Researcher: An arginine reaches from a target helix toward the nanobody's CDR1 and CDR2. The target is a DUF1311 domain-containing protein from Synechococcus sp. HK01-R.

Target sequence: MRQLLIVGALALVPQPAAAQPARIQCPGATTPQMRYCAAKSWEQSDAQLRQKVGKRLMEQWHEATKALCSYAYAPYKDGTIYPQMVVGCDDRLNRALLKEFRRRASP

Starting nanobody: QVQLQESGGGLVQAGGSLRLSCAVSGSIVSGGIMDWYRQAPGKQRELVASLLRGYVASYADSVKGRFTITRDNAKNTVYLQMNSLKPEDTAVYYCHAIGTSAATGGEAYEYWGQGTQVTVSS

Predicted complex (target, then binder):
């Protein structure tokens, strides 16, 4: 009848203080902040493309740029900056395509 | 209001597996950063796995080939599959996100979960 109770199983793991969210300013001071800032730049160029390109073509574009940028930067995939390199590649390709649309608008 | 909640921690023997989940509540924009960190007693918190734009994964050297980060956009949840666990993997695991929401006026903020304990016995 004696239970082999795991006594005091509540180890006092210090809980992180409930901190308010920290505001991020780009280009960022830490590696995760710099990764976020790269992704934010991509989101801006993606939003501009979506104003000019329909959903189906955008999906094909995303598929292609993801594959090509991952391929182009594969030699760096073990480095801490690899995610930023790939997303930076995606962003630059978006902006190159946006330049073509601006060309079209300036006859 | 954005909250991150980790689950799936526990005790496991060396060589075992666990899957951690991090559910995101609130209206965080899903295009940002979602990461896993860990902190062992007496050590600094370290990046374990990162998933950028939902597809570019990066891992600490100590976990490469054993851990996998994935995201389910429909459930707004990120996962850490941990295989071939070692006693050195014992730590509190934290979910971390950076993103925007309508409530913040489009400004980006960092968010941390409360942490989930993983203990790997030898």
């Amino acid at each position: 009848m004696r239970q082999l109770l795991i006594v005091g199983a509540l180890a006092l793991v210090p809980q992180p203080a409930a901190a308010q969210p920290a505001r991020i300013q780009c280009p960022g001071a830490t590696t995760p902040q710099m990764r976020y800032c790269a992704a934010k730049s991509w989101e801006q160029s993606d939003a501009q493309l979506r104003q000019k390109v329909g959903k189906r073509l955008m999906e094909q574009w995303h598929e292609a740029t993801k594959a090509l940028c991952s391929y182009a930067y594969a030699p760096y995939k073990d480095g801490t900056i690899y995610p930023q390199m790939v997303v930076g590649c995606d962003d630059r390709l978006n902006r190159a395509l946006l330049k073509e649309f601006r060309r079209r608008a300036s006859p | 209001q954005v909250q991150l909640q980790e689950s799936g921690g526990g005790l496991v023997q060396a060589g075992g597996s666990l899957r951690l989940s991090c559910a995101v509540s609130g209206s965080i924009v899903s295009g940002g950063i979602m990461d896993w960190y860990r902190q062992a007693p007496g050590k600094q918190r370290e990046l374990v796995a990162s998933l950028l734009r939902g597809y570019v994964a990066s891992y600490a050297d100590s976990v490469k080939g054993r851990f996998t980060i994935t995201r389910d956009n429909a459930k707004n949840t990120v996962y850490l599959q941990m295989n071939s666990l070692k006693p050195e993997d014992t730590a509190v695991y934290y979910c971390h996100a950076i993103g925007t929401s309508a409530a913040t006026g489009g400004e980006a903020y960092e968010y941390w979960g409360q942490g989930t304990q993983v203990t790997v016995s030898s």

Modeller: That arginine is target R35, numbering sequentially along each chain, with no antibody scheme. Every structure and binding outcome here is a prediction, with no measured affinity behind it.

Researcher: The first step changes binder Y to Q at position 55. This CDR2 tyrosine rests against target K66 and V86 and hydrogen-bonds to D90. Assess whether the mutation damages binding.

Modeller: It does; predicted binding suffers, and no reliable pose emerges. Glutamine can hydrogen-bond, but probably lacks the ring's reach and packing surface.

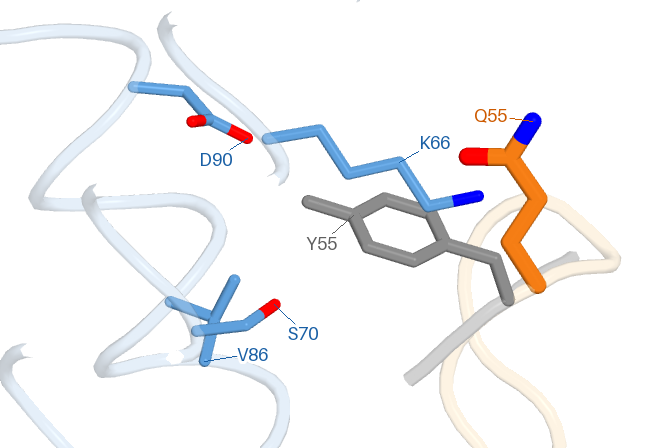
Y to Q at position 55 near target K66, V86 and D90, with the old side chain gray, the new orange and target residues blue. The close-ups each come from a single predicted structure, whose polar contacts are dashed; the text goes by what most predictions agree on, which may be fewer bonds.

Researcher: Next come S to D at position 50, R to F at 53 and S to W at 58. S50 hydrogen-bonds to target R35, R53 contacts W42 and V87 and salt-bridges D90, and S58 touches P83. Is this a weaker or stronger partner?

Modeller: Weaker, the predictions suggest. Binder D50 salt-bridges target R35, F53 meets A39, W42 and E43, and W58 contacts T80 and P83 and hydrogen-bonds to G79's backbone. But the D90 salt bridge goes, binder Y55 and V56 leave target V86, and V56 also leaves Y82. Those losses may outweigh the gains, though no single mutation can be blamed.

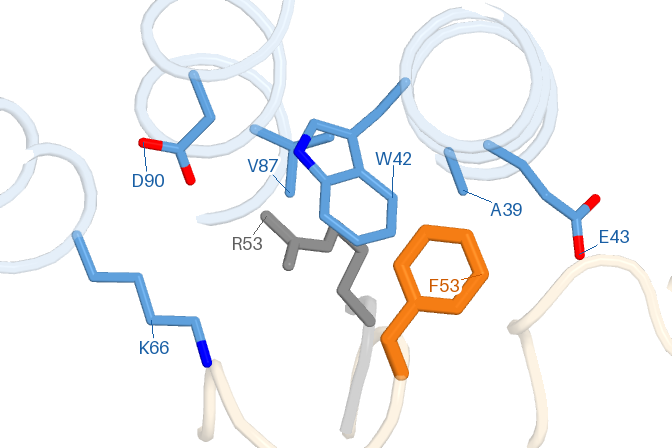
R to F at position 53, with target W42, E43 and D90.

Researcher: Binder L52 nestles among target R35, P83 and V87. What happens to affinity with L to R at position 52?

Modeller: Predicted affinity falls, and the placement becomes uncertain. A positive charge probably suits neither the nonpolar patch nor the neighboring target arginine.

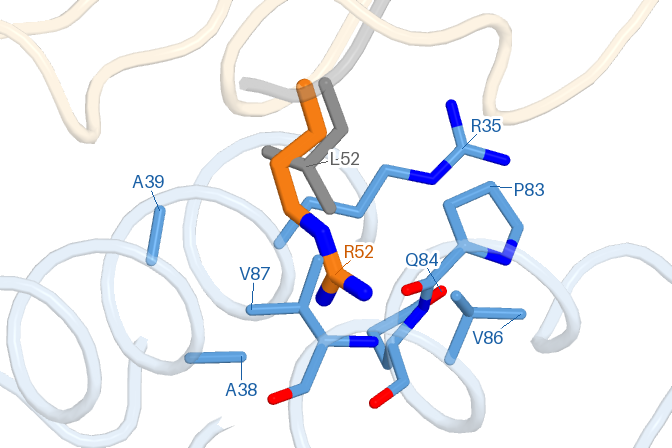
L to R at position 52, overlaid on the parent's pose near target R35, P83 and V87.

Researcher: Binder V56 lies against target Y82, P83 and V86. Does binding get worse or better with V to M at position 56?

Modeller: Worse, most likely, with no dependable pose predicted. Methionine is also hydrophobic, so the patch may prefer valine's compact shape.

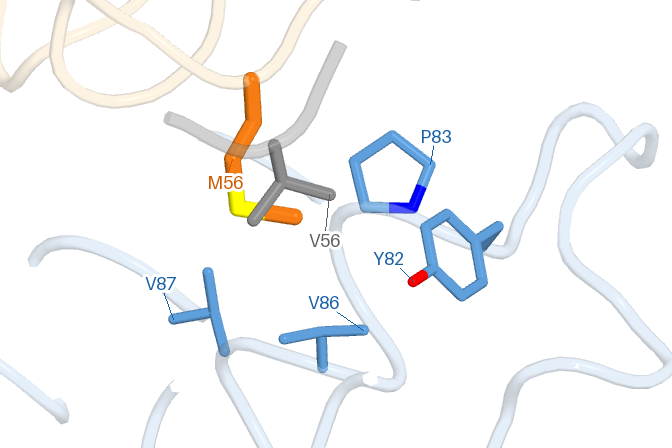
V to M at position 56, beside target Y82, P83 and V86.

Researcher: Now take Y to V at position 55, G to E at 99 and G to D at 106. Besides the tyrosine's contacts, these CDR3 glycines graze target Y36 and K40, respectively. Assess whether binding is damaged.

Modeller: It is; predicted binding suffers badly, leaving no trustworthy pose. Losing the ring and restricting a flexible loop could both contribute.

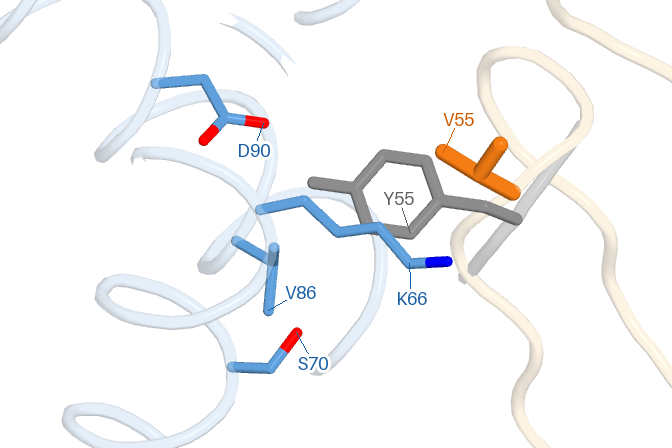
Y to V at position 55, with target K66, V86 and D90.

Researcher: Y to F at position 55 keeps the ring against target K66 and V86 but removes the hydroxyl bonded to D90. Weaker or stronger?

Modeller: Weaker, by prediction. The pose is unresolved, but the result suggests the hydroxyl matters.

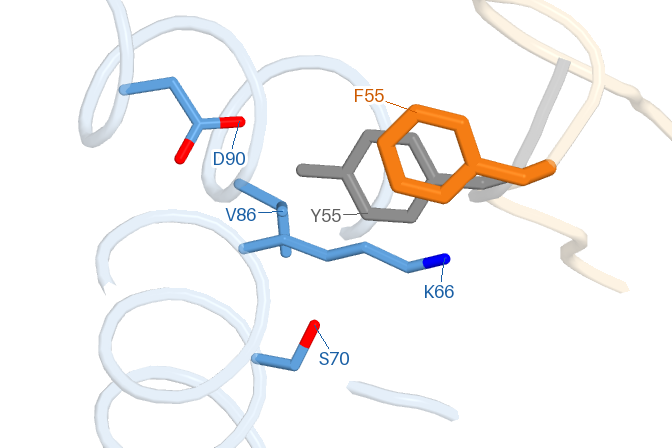
Y to F at position 55, near target V86 and D90.

Researcher: What happens to affinity with Y to A at position 55, removing both ring and hydroxyl?

Modeller: Computed affinity falls, again without a settled pose. A methyl group presumably cannot span the gap to target D90.

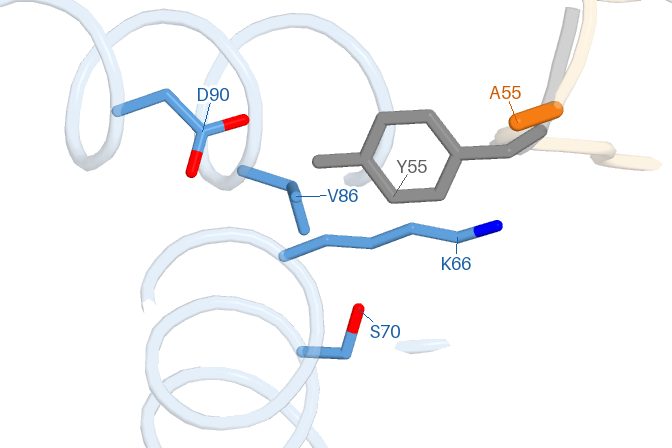
Y to A at position 55, facing target K66, V86 and D90.

Researcher: Consider S to K at position 50, V to M at 56 and E to F at 110. S50 bonds to target R35, V56 covers the P83 patch, and E110 touches I24 and pairs backbones with A22. Worse or better?

Modeller: Much worse in the prediction, with no credible pose. The methionine is already unfavorable alone, and lysine may repel target R35. The phenylalanine's effect cannot be separated.

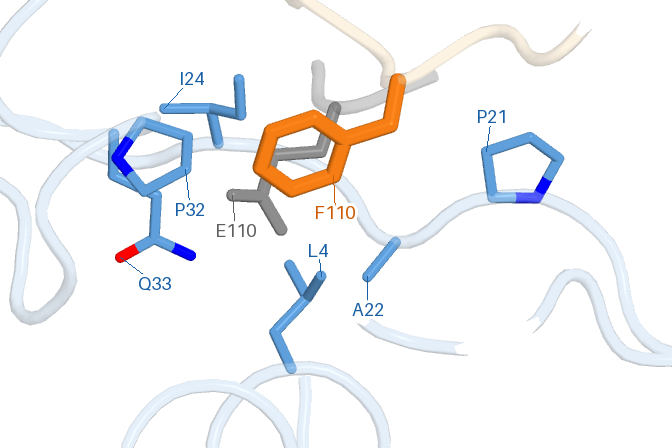
E to F at position 110, near target A22, I24 and Q33.

Researcher: Assess whether S to N at position 58 damages binding. This CDR2 serine touches only target P83.

Modeller: It doesn't; predicted binding improves greatly, and this becomes the parent sequence. N58 keeps P83 and hydrogen-bonds to target G79's backbone. Binder D35 gains a salt bridge to target R35, binder S50 trades its hydrogen bond there for packing, and binder I98 reaches target I24. The longer amide plausibly anchors the target loop with little added bulk.

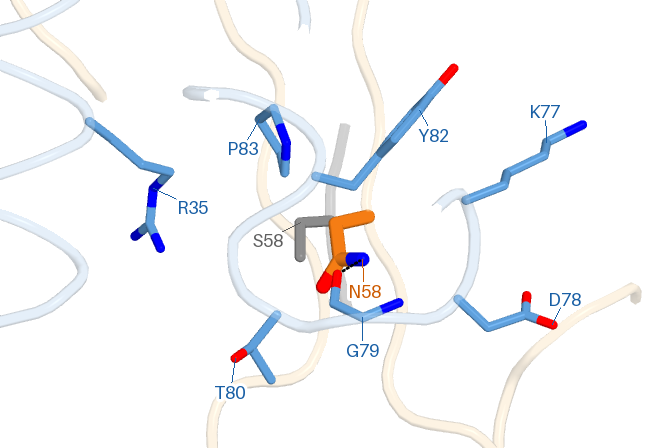
S to N at position 58, with target R35, G79 and P83.

Researcher: On that parent, take S to W at position 50, R to Y at 53 and A to V at 108. S50 touches target R35, and R53 still pairs with D90, close to positively charged K66. A108 contacts I24 and Y36, pairing backbones with I24. Weaker or stronger?

Modeller: Far weaker, the modelling suggests, with no clear pose. Crowding at the small residues or losing the salt bridge could be responsible.

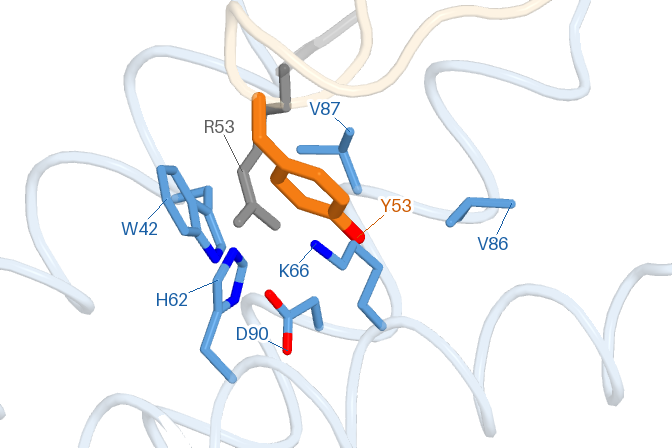
R to Y at position 53, among target W42, K66 and D90.

Researcher: What happens to affinity with Y to F at position 55 in this parent, where the tyrosine has the same contacts?

Modeller: Predicted affinity falls, this time with an interpretable pose. F55 still lies against target K66 and V86 but cannot bond to D90. Binder R53 is no longer near target K66, yet that relief apparently doesn't compensate. This strengthens the case for the hydroxyl.

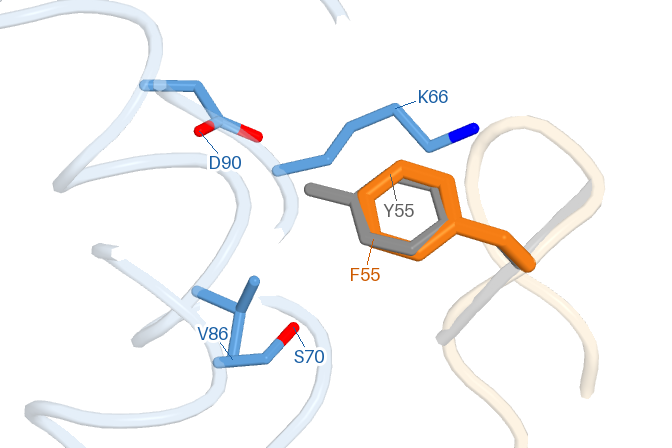
Y to F at position 55, beside target K66, V86 and D90.

Researcher: Next are S to R at position 50, N to R at 58 and A to K at 108. The old residues meet target R35, G79 and P83, and I24 and Y36, respectively. Worse or better?

Modeller: Most likely far worse; no convincing complex is predicted. Long, positive side chains may crowd these sites or repel target R35, though their separate effects are unknown.

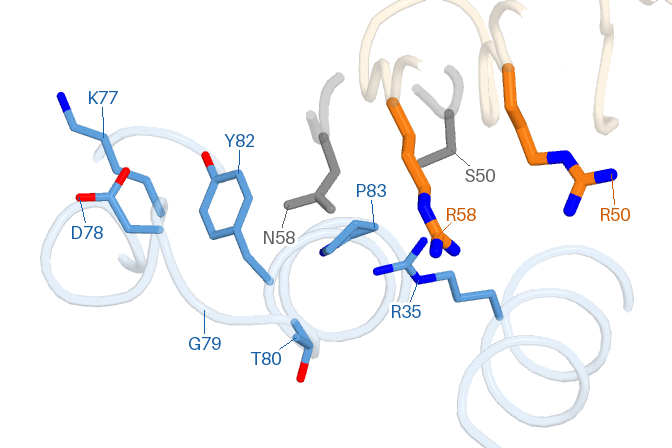
N to R at position 58 and S to R at 50, near target R35, G79 and P83.

Researcher: In CDR1, take V to R at position 29, G to L at 32 and I to L at 33. V29 has no steady contact, G32 brushes target Y36, and I33 meets P32, R35 and Y36. Assess whether these damage binding.

Modeller: They don't; predicted binding improves, giving a new parent sequence. Binder L32 lies across target Y36, A39 and K40, L33 keeps P32 and R35, and R29 just grazes E43. Binder S50 and N58 now hydrogen-bond to target R35, as E110 does to Q33, while binder D35's salt bridge and S50's packing disappear. Filling the space beside the helix is a plausible explanation, but no mutation is isolated.

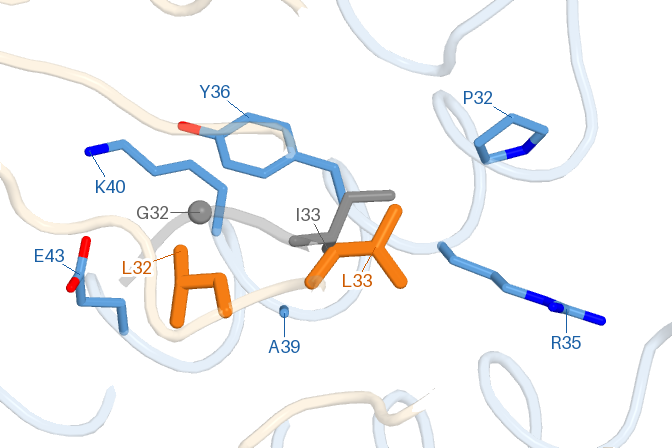
I to L at position 33 and G to L at 32, along target P32, R35, Y36 and K40.

Researcher: Binder T104, in CDR3, makes no lasting target contact. Is T to S at position 104 weaker or stronger?

Modeller: Apparently neither, by prediction. Serine also stays clear, so the lost methyl probably matters little. The parent stays.

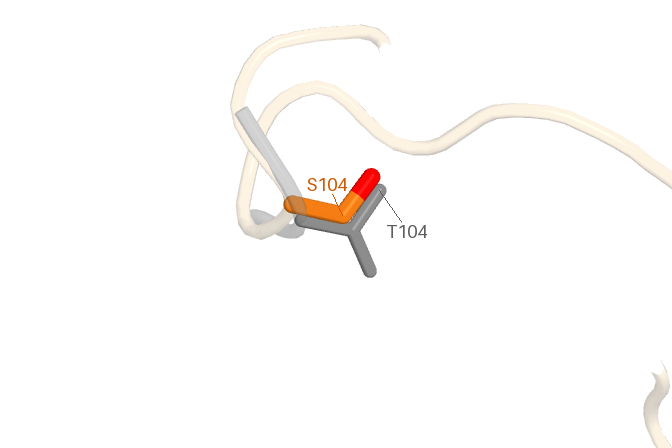
T to S at position 104, with no target residue close enough to draw.

Researcher: Binder L33 sits against target P32 and R35. What happens to affinity with L to N at position 33?

Modeller: Modelled affinity falls. N33 hydrogen-bonds to target P32's backbone and touches Y36, but loses leucine's packing. Nonpolar coverage seems worth more here than a hydrogen bond.

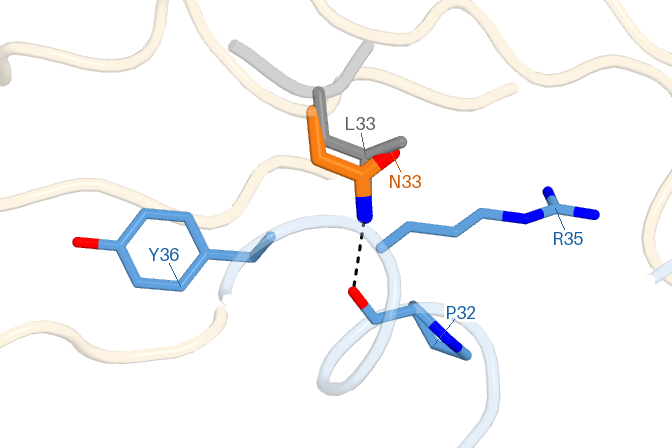
L to N at position 33, with target P32, R35 and Y36.

Researcher: Binder T100 only skims target Y36. Worse or better with T to V at position 100?

Modeller: Most likely neither; predicted binding is about level, so the parent stays. The similarly shaped valine makes the same glancing contact, probably too slight for polarity to count.

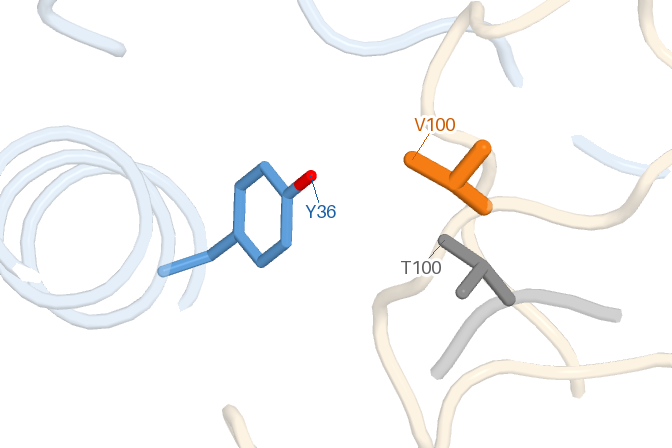
T to V at position 100, near target Y36.

Researcher: Which design is best overall?

Modeller: The one with S to N at position 58, V to R at 29, G to L at 32 and I to L at 33. It has a confident modelled interface and is predicted to bind far better than the start.

Final sequence: QVQLQESGGGLVQAGGSLRLSCAVSGSIRSGLLMDWYRQAPGKQRELVASLLRGYVANYADSVKGRFTITRDNAKNTVYLQMNSLKPEDTAVYYCHAIGTSAATGGEAYEYWGQGTQVTVSS

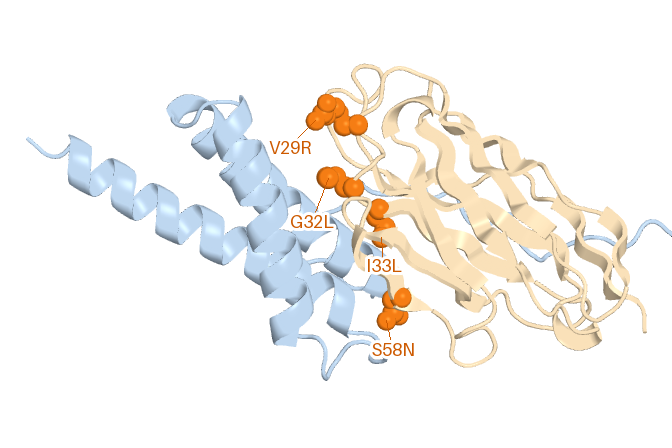
The final complex, with target pale blue, binder pale orange and side chains differing from the start as orange spheres.

Researcher: What does this target want from a binder?

Modeller: The predictions favor a closely fitted CDR2: tyrosine at binder position 55 bonding to target D90, leucine at 52 and valine at 56 around P83, and asparagine at 58 reaching the G79 loop. In CDR1 they favor nonpolar packing at 33 and, less certainly, leucine at 32 over target Y36.

The best design also keeps a small serine at 50, salt bridges from binder R53 and K64 to target D90 and D78, and CDR3 residues 107 to 109 along target P21 to I24, though none is tested alone. Positions 100 and 104 tolerate conservative mutations. The predictions argue against losing the hydroxyl at 55, lengthening 56, making 33 polar, or putting bulky positive side chains near target R35.